The target is a four helix bundle sensory module for signal transduction, from Pseudomonadota.

Target sequence: MKTFARWLRRNMLVPLLLVLGAGAAATIYQSMEIDALGYRQLQNAYKTGSSAFQARVAEAMQNGTVSRWERTALLRQYWSESHALAVELEVGEIAAERQALAALVGGQEGHS

The starting design is a 73-residue minibinder with three helices: HYAKKVKDLKKELKQLQAEIKSGGDPKEIIKKLKKLEKKIKKLIKETKEEPKEHKKAKNLLKNLELMIFFMEQ

Co-folded model of the target and the binder:
């Protein structure tokens, strides 16, 4: 009984750790901050997006940065409403683009 | 030389976006987008020694791949 239980624990741990490792890697990738182009895409979408879209962008920016997961979900919503994405060939530094998005979002919330 | 190619590829992308917005056939537009993707990837390889156009082509590819992703969903 004890030898069988040890065998099961050992043989199940390796496959379980591989699954958890792959899941952790995928989660880390999707949680990574977007690049400067991603922030510029959100800026352009925010300027022409619906009030509901703008509120979602503001919600995502509460933490100061936007993840890959969040950017994709936001731009999918924008795409479903407009079927357009602005094409930007040149973008600034990530900090500048992040700050520009934060400024757009902050302007909407004003002193109310 | 490469600046013109980047501009022409950007124009093609914008034209395909206009076709999407006007209600064009999604399957045909996806085929055109994937052909455009191959052209942009080739340009990225050709511009390895042209930093400005290389970066522009990579940014154009990022836009295009996101559009294809949304069209296929």
């Amino acid at each position: 009984m004890k030898t069988f239980a040890r065998w099961l624990r050992r043989n199940m741990l390796v496959p379980l750790l591989l699954v958890l490792g792959a899941g952790a890697a995928a989660t880390i990738y999707q949680s990574m901050e977007i690049d400067a182009l991603g922030y510029r895409q959100l800026q352009n979408a925010y300027k022409t997006g619906s009030s509901a879209f703008q509120a979602r962008v503001a919600e995502a920016m509460q933490n100061g940065t936007v993840s890959r997961w969040e950017r994709t979900a936001l731009l999918r919503q924008y795409w479903s409403e407009s079927h357009a994405l602005a094409v930007e060939l040149e973008v600034g530094e990530i900090a500048a683009e992040r700050q520009a998005l934060a400024a757009l979002v902050g302007g909407q919330e004003g002193h109310s | 030389h490469y600046a013109k190619k980047v501009k022409d590829l950007k124009k093609e992308l914008k034209q395909l976006q206009a076709e999407i917005k006007s209600g064009g056939d999604p399957k045909e537009i996806i085929k055109k987008l994937k052909k455009l993707e191959k052209k942009i990837k080739k340009l990225i390889k050709e511009t390895k020694e042209e930093p400005k156009e290389h970066k522009k082509a990579k940014n154009l590819l990022k836009n295009l791949e996101l559009m294809i992703f949304f069209m296929e969903q």

The site on the target combines a helical surface, including Leu37, Leu75, Arg76 and Trp79, with a loop running from His83 to Val91. The loop offers backbone groups and the hydrophobic side chains of Leu85, Val87 and Leu89, while target Asp35 and Glu90 add negative charge. The binder meets this site with its first and third helices.

All structures and effects on binding described here are computed, not measured. Each step makes one or two swaps in the binder and is compared with the running best.

## Step 1: positions 21 and 69

Lys21→Arg with Phe69→Met is predicted to improve binding, and both are carried forward. In the binder's first helix, Lys21 only grazes target Ser82, whereas arginine lies against target His83 and hydrogen bonds to its backbone. Binder position 69 stays marginal with either side chain. Elsewhere, binder Asn63 gains a hydrogen bond to target Gln41, and binder Leu66 leaves target Leu85. The arginine is a plausible contributor, but is not tested alone.

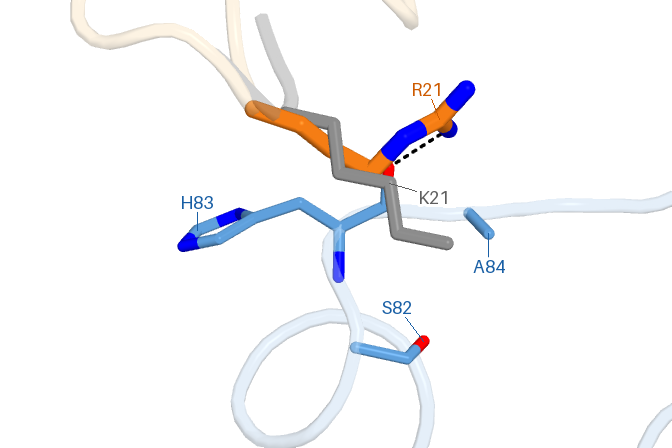
Lys21→Arg beside target Ser82, His83 and Ala84, with the old side chain gray, the new one orange and target residues blue. Dashes in these pictures mark polar contacts in a single prediction; the text follows the consensus of the predictions, so the two can differ.

## Step 2: positions 21 and 62

With Arg21→Tyr and Lys62→Tyr, predicted binding is reduced, so neither is kept. Binder Tyr21 loses the hold on target His83. In the third helix, binder Tyr62 still meets target Leu37 and adds a hydrogen bond to target Arg71, but gives up the salt bridge with target Asp35. The new contacts apparently do not repay these losses.

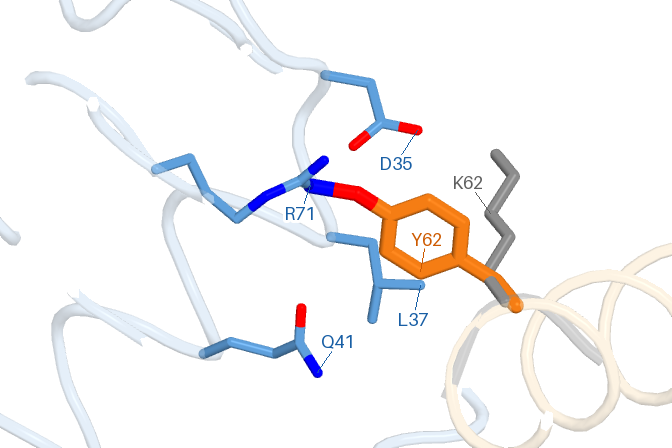
Lys62→Tyr with target Asp35, Leu37, Gln41 and Arg71.

## Step 3: positions 59 and 70

Asn59→Asp and Phe70→His are predicted to impair binding severely and are dropped. In the running best, binder Asn59 hydrogen bonds to the backbone of target Leu89, and binder Phe70 nestles among target Leu75, Arg76, Trp79 and Leu85. The variant cannot be placed reliably, so its contacts are unknown. A more polar ring in a largely hydrophobic patch could be costly, as could a new charge beside the loop.

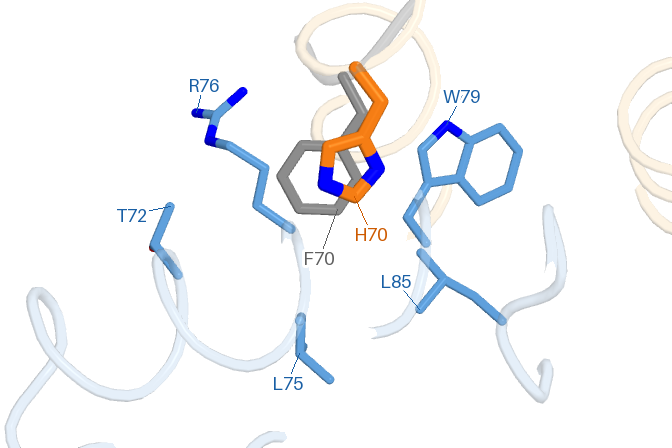
Phe70→His, laid onto the earlier design's pose, with target Leu75, Arg76, Trp79 and Leu85.

## Step 4: position 14

Lys14→Ile improves predicted binding and joins the running best. Both side chains only brush target Val87, so direct contact does not explain the gain. One helical turn away, binder Gln17 now rests against target Trp79 and Ala84, suggesting that the first helix settles more closely.

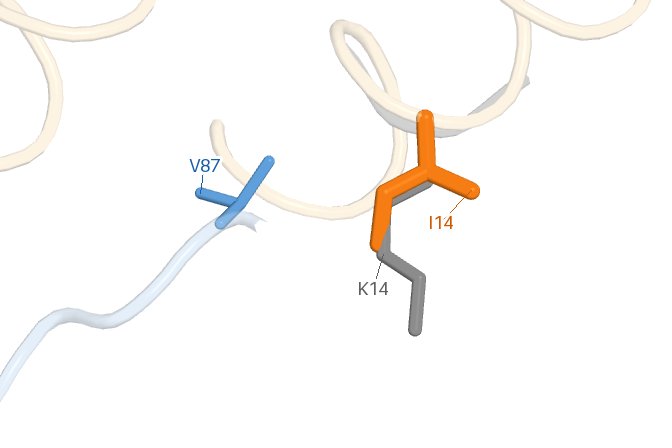
Lys14→Ile near target Val87.

## Step 5: positions 56 and 63

Predicted binding is essentially unchanged by Lys56→Ala with Asn63→Met, and the running best stands. Binder Ala56 still touches target Leu89 but cannot form the salt bridge with target Glu90. Binder Met63 trades a hydrogen bond to target Gln41 and contact with Val87 for packing against target Gln41 and Leu85. A loss and a gain may cancel, or both swaps may matter little.

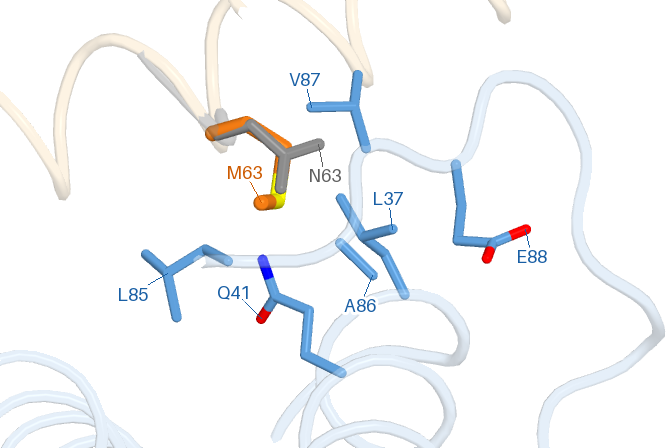
Asn63→Met among target Leu37, Gln41, Leu85 and Val87.

## Step 6: positions 13 and 56

Leu13→Thr plus Lys56→Val reduces predicted binding, and both are discarded. The shorter binder Thr13 scarcely reaches target Val87, where leucine makes firm contact. Binder Val56 keeps target Leu89 but loses Glu90. Both new residues are also branched at the beta carbon, which generally suits a helix less well.

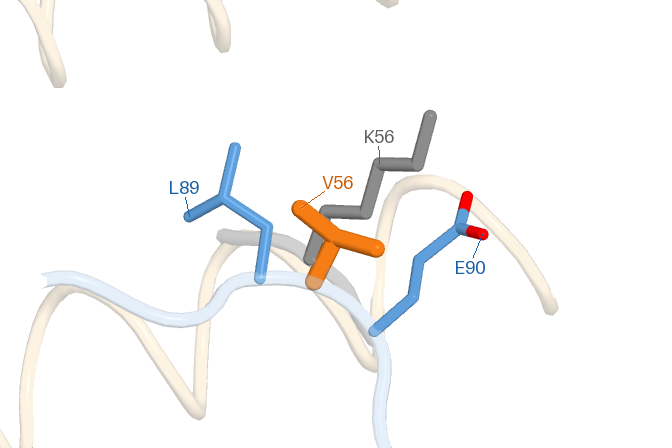
Lys56→Val beside target Leu89 and Glu90.

## Step 7: positions 56 and 69

Lys56→Val, now paired with Met69→Tyr, is predicted to impair binding, leaving the running best in place. The salt bridge to target Glu90 disappears again, although binder Tyr69 gains a hydrogen bond to target Arg76 and binder Leu66 reaches target Leu75 and Leu85. Valine is common to this setback and the previous one, making it a suspect without proving the case.

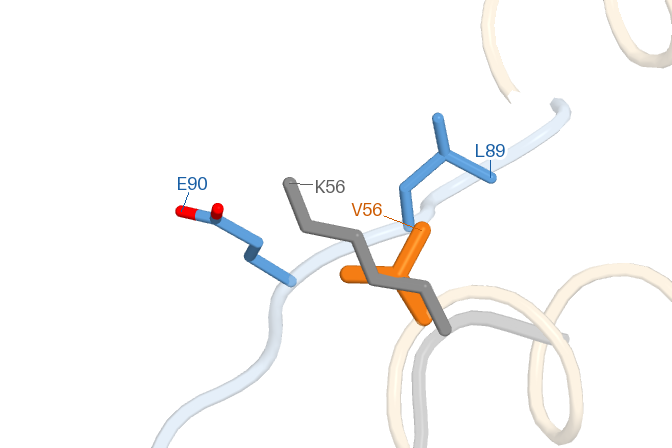
Lys56→Val with target Leu89 and Glu90.

## Step 8: positions 62 and 70

Predicted binding falls sharply with Lys62→Leu and Phe70→Gln, and neither is retained. No dependable model of the complex emerges. Leucine cannot replace the lysine's charge pairing with target Asp35, and glutamine lacks the broad nonpolar face that phenylalanine presents to target Trp79 and its neighbours. Either loss could contribute.

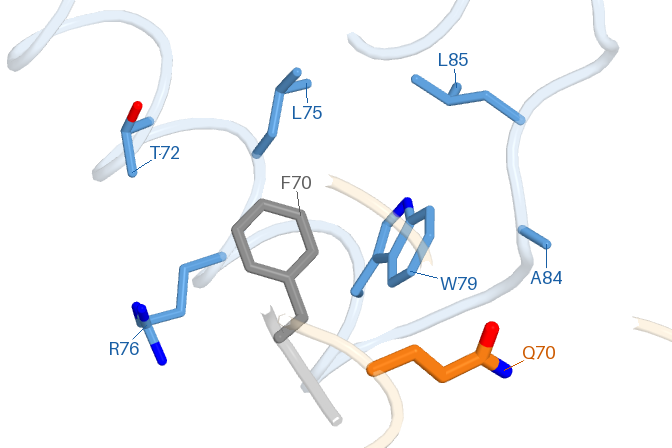
Phe70→Gln with target Leu75, Arg76, Trp79 and Leu85.

## Step 9: positions 47 and 63

Thr47→Ser and Asn63→Ile are predicted to improve binding, and both are kept. Binder position 47, in the second helix, has no lasting target contact before or after. Binder Ile63 gives up the hydrogen bond to target Gln41 but touches target Leu37 and Leu85 as well as Val87. Binder Ile14 also closes onto target Val87. The likeliest reading is that this hydrophobic cluster prefers a nonpolar partner to an amide.

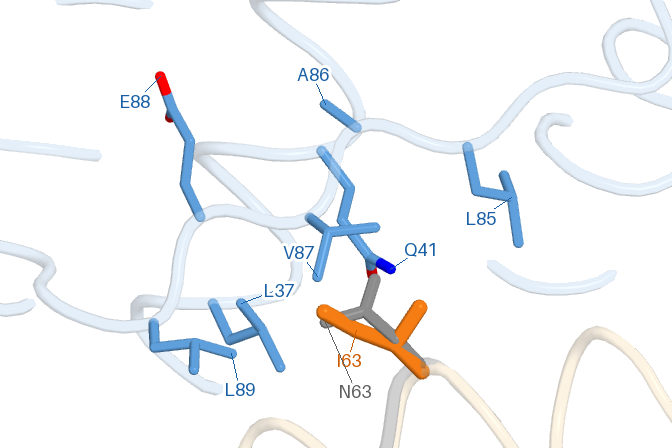
Asn63→Ile among target Leu37, Gln41, Leu85 and Val87.

## Step 10: positions 14 and 52

Ile14→Val with Lys52→Asp leaves predicted binding about the same and is not adopted. Valine preserves the contact with target Val87. Binder Asp52 loses the lysine's salt bridge to target Glu90, which seems dispensable here, perhaps because binder Lys56 pairs with the same glutamate.

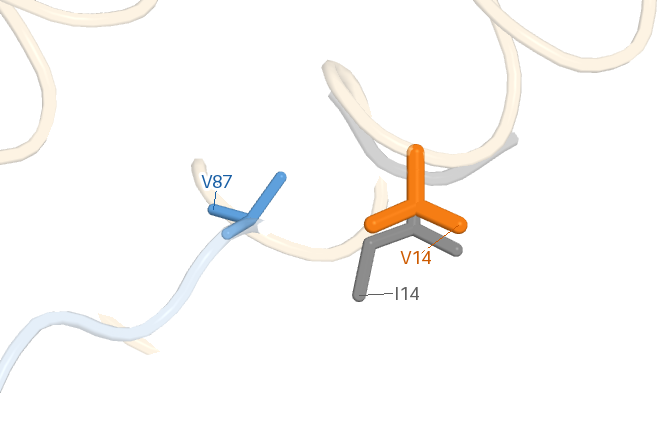
Ile14→Val next to target Val87.

## Step 11: positions 13 and 67

With Leu13→Asn and Met67→Val, predicted binding is improved, and the pair enters the running best. Binder Asn13 largely withdraws from target Val87, while binder Val67 maintains the methionine's contact with target Trp79. Binder Gln17 gains packing against target Leu85. Smaller side chains may let the loop sit better, but the contacts offer no clear explanation.

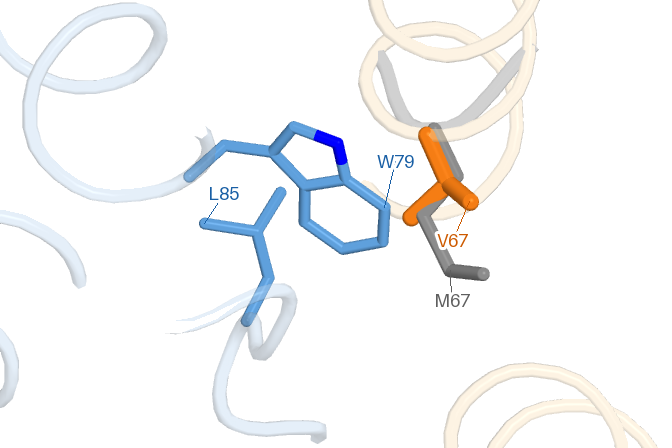
Met67→Val beside target Trp79 and Leu85.

## Step 12: positions 56 and 70

Lys56→Gln and Phe70→Arg greatly reduce predicted binding and are rejected. Binder Gln56 keeps its neighbours, with a hydrogen bond to target Glu90 replacing the salt bridge. Binder Arg70 loses target Leu75 and Leu85 and brings a positive charge close to target Arg76. Other contacts go too, including the hydrogen bond from binder Lys10 to the backbone of target Val87. Repulsion and poorer hydrophobic packing at position 70 are the more probable causes.

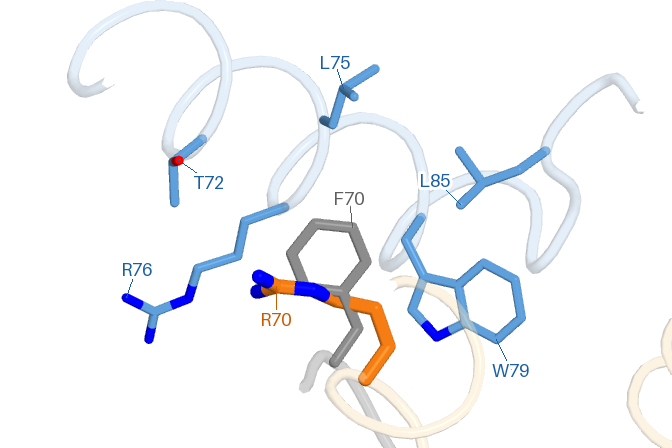
Phe70→Arg with target Leu75, Arg76, Trp79 and Leu85.

## Step 13: position 2

Tyr2→Asn makes no appreciable difference to predicted binding and is set aside. Neither residue, at the start of the first helix, holds a contact with the target. Binder Lys10 loses its hydrogen bond to target Val87 at no evident cost.

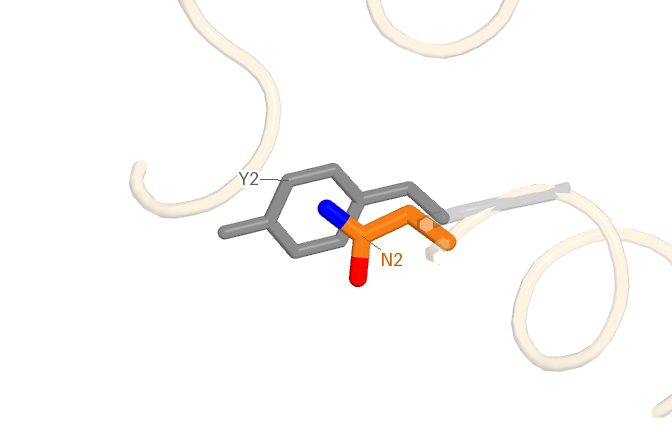
Tyr2→Asn, with no target residue close enough to draw.

## Step 14: position 4

Predicted binding is effectively unchanged after Lys4→Glu, which is not kept. This first-helix position does not engage the target with either charge, which probably explains the indifference.

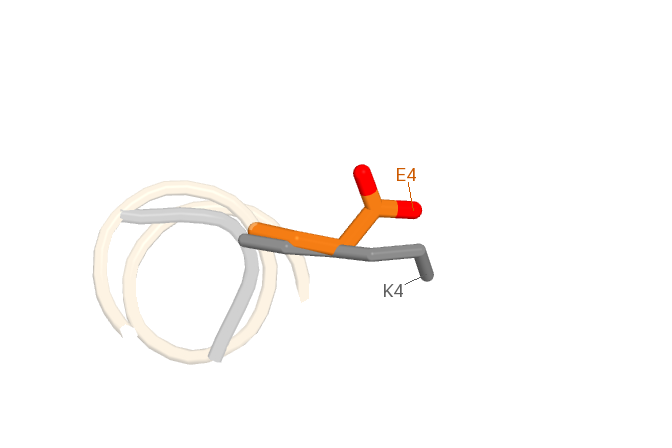
Lys4→Glu, with no target residue near enough to show.

## Step 15: position 60

Leu60→Met is predicted to be about neutral for binding, so leucine stays. Both side chains reach from the third helix to target Leu89, suggesting that either hydrophobic shape serves. A new hydrogen bond between binder Gln73 and target Arg76 brings no clear benefit.

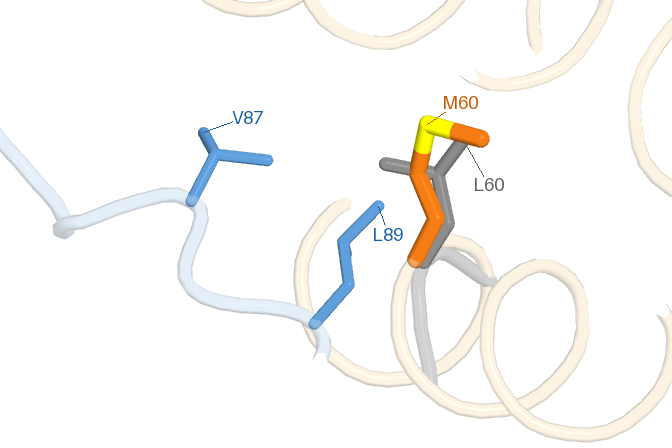
Leu60→Met beside target Val87 and Leu89.

## Step 16: positions 31 and 64

Lys31→Arg and Leu64→Thr leave predicted binding much as it is, and neither is carried forward. These positions, in the binder's second and third helices, make no persistent target contact in either design.

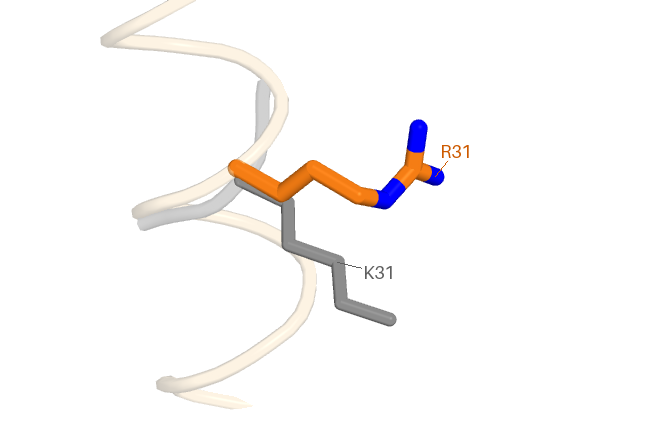
Lys31→Arg, with no target residue within drawing range.

## Step 17: positions 10 and 73

Lys10→Tyr with Gln73→His is predicted to impair binding and is dropped. Binder Tyr10 retains the hydrogen bond to the backbone of target Val87 and contact with Leu89, but no longer packs against that valine. At the binder's end, His73 only skims target Arg76, against which glutamine rests. Nearby packing also shifts: binder Ile14 moves from target Val87 to Ala86, and binder Ile63 from target Leu37 to Leu85. The bulky tyrosine may be disturbing the loop's fit.

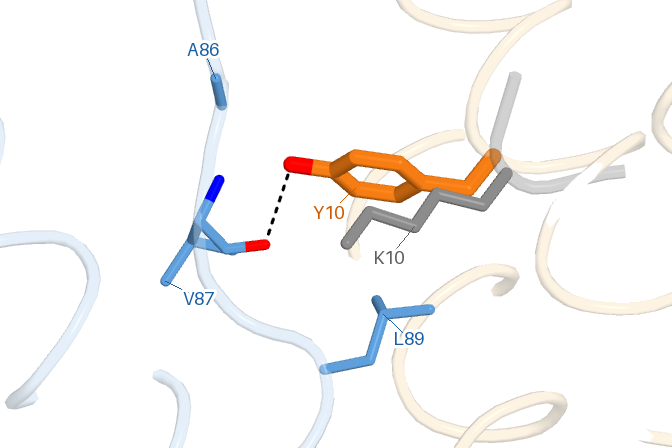
Lys10→Tyr with target Ala86, Val87 and Leu89.

## Step 18: positions 13 and 56

After Asn13→Met and Lys56→Phe, predicted binding is roughly unchanged, and the running best remains. Binder Met13 restores packing against target Val87. Binder Phe56 covers target Leu89 and Glu90 without a salt bridge, so that charge pair appears replaceable. The added packing may be offset by binder Lys10 and Gln17 losing theirs against target Leu89 and Leu85, respectively.

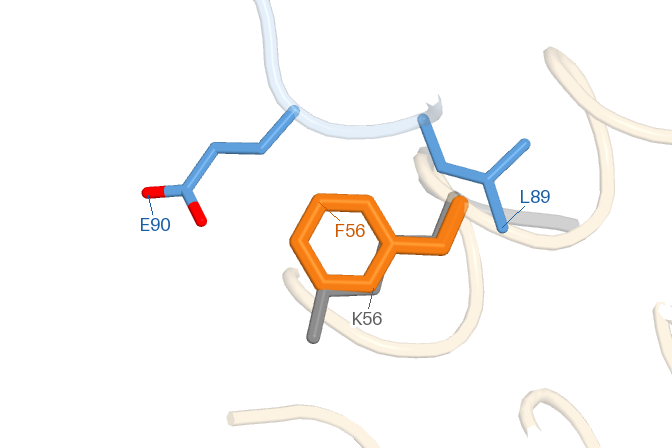
Lys56→Phe beside target Leu89 and Glu90.

## Step 19: positions 6 and 13

Val6→Met and Asn13→Tyr are predicted to impair binding greatly, and neither is kept. Binder position 6 stays at the fringe of target Leu89. Binder Tyr13 presses against target Val87, while binder Lys10 loses its hydrogen bond to that residue and binder Gln17 loses its packing with target Trp79 and Leu85. The large ring plausibly pushes the loop away, though the swaps are not tested separately.

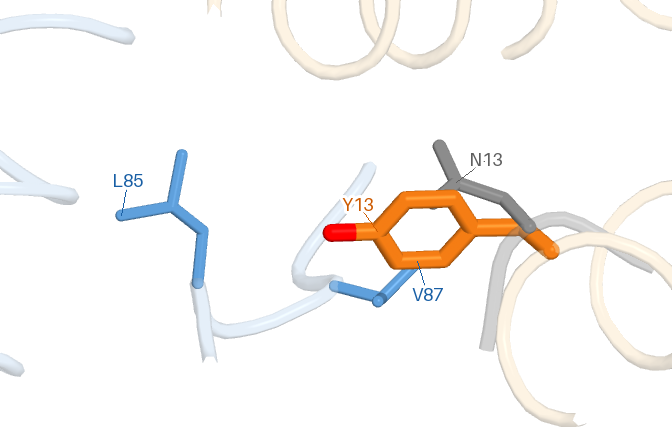
Asn13→Tyr near target Leu85 and Val87.

## The final design

The overall best is the design from step 11: HYAKKVKDLKKENIQLQAEIRSGGDPKEIIKKLKKLEKKIKKLIKESKEEPKEHKKAKNLLKILELVIMFMEQ

It carries Leu13→Asn, Lys14→Ile, Lys21→Arg, Thr47→Ser, Asn63→Ile, Met67→Val and Phe69→Met. Its predicted binding is greatly improved over the start, and its interface is modelled with confidence.

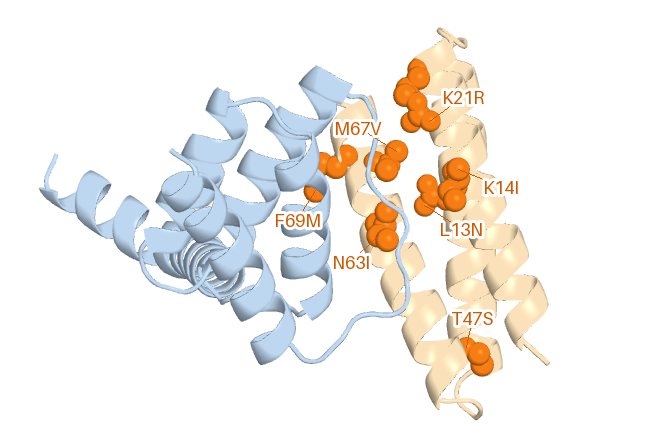
The final complex, with the target pale blue, the binder pale orange and side chains that differ from the start as orange spheres.

## What this target wants

The predictions favor a hydrophobic stripe along the binder's third helix: Leu60 or methionine against target Leu89, Ile63 against target Leu37 and Val87, and binder Val67, Phe70 and Met71 around target Trp79. Binder Phe70 looks especially worth preserving, since histidine, glutamine and arginine there all accompany large predicted losses, albeit always with a second swap.

Around that stripe, the favored design uses polar side chains to grip the loop's backbone. Binder Lys10, Gln17, Arg21 and Asn59 hydrogen bond to target Val87, Leu85, His83 and Leu89, respectively, with binder Ile14 and Ile20 adding nonpolar support. Binder Lys62 pairs with target Asp35, and binder Lys52 and Lys56 with target Glu90, although either bridge to the glutamate can be lost in some combinations.

The predictions argue against polar or positive residues at binder position 70 and, more tentatively, against valine at 56, tyrosine at 10 or 13, and giving up binder Arg21 or Lys62. Swaps confined to positions away from the interface offer no predicted gain.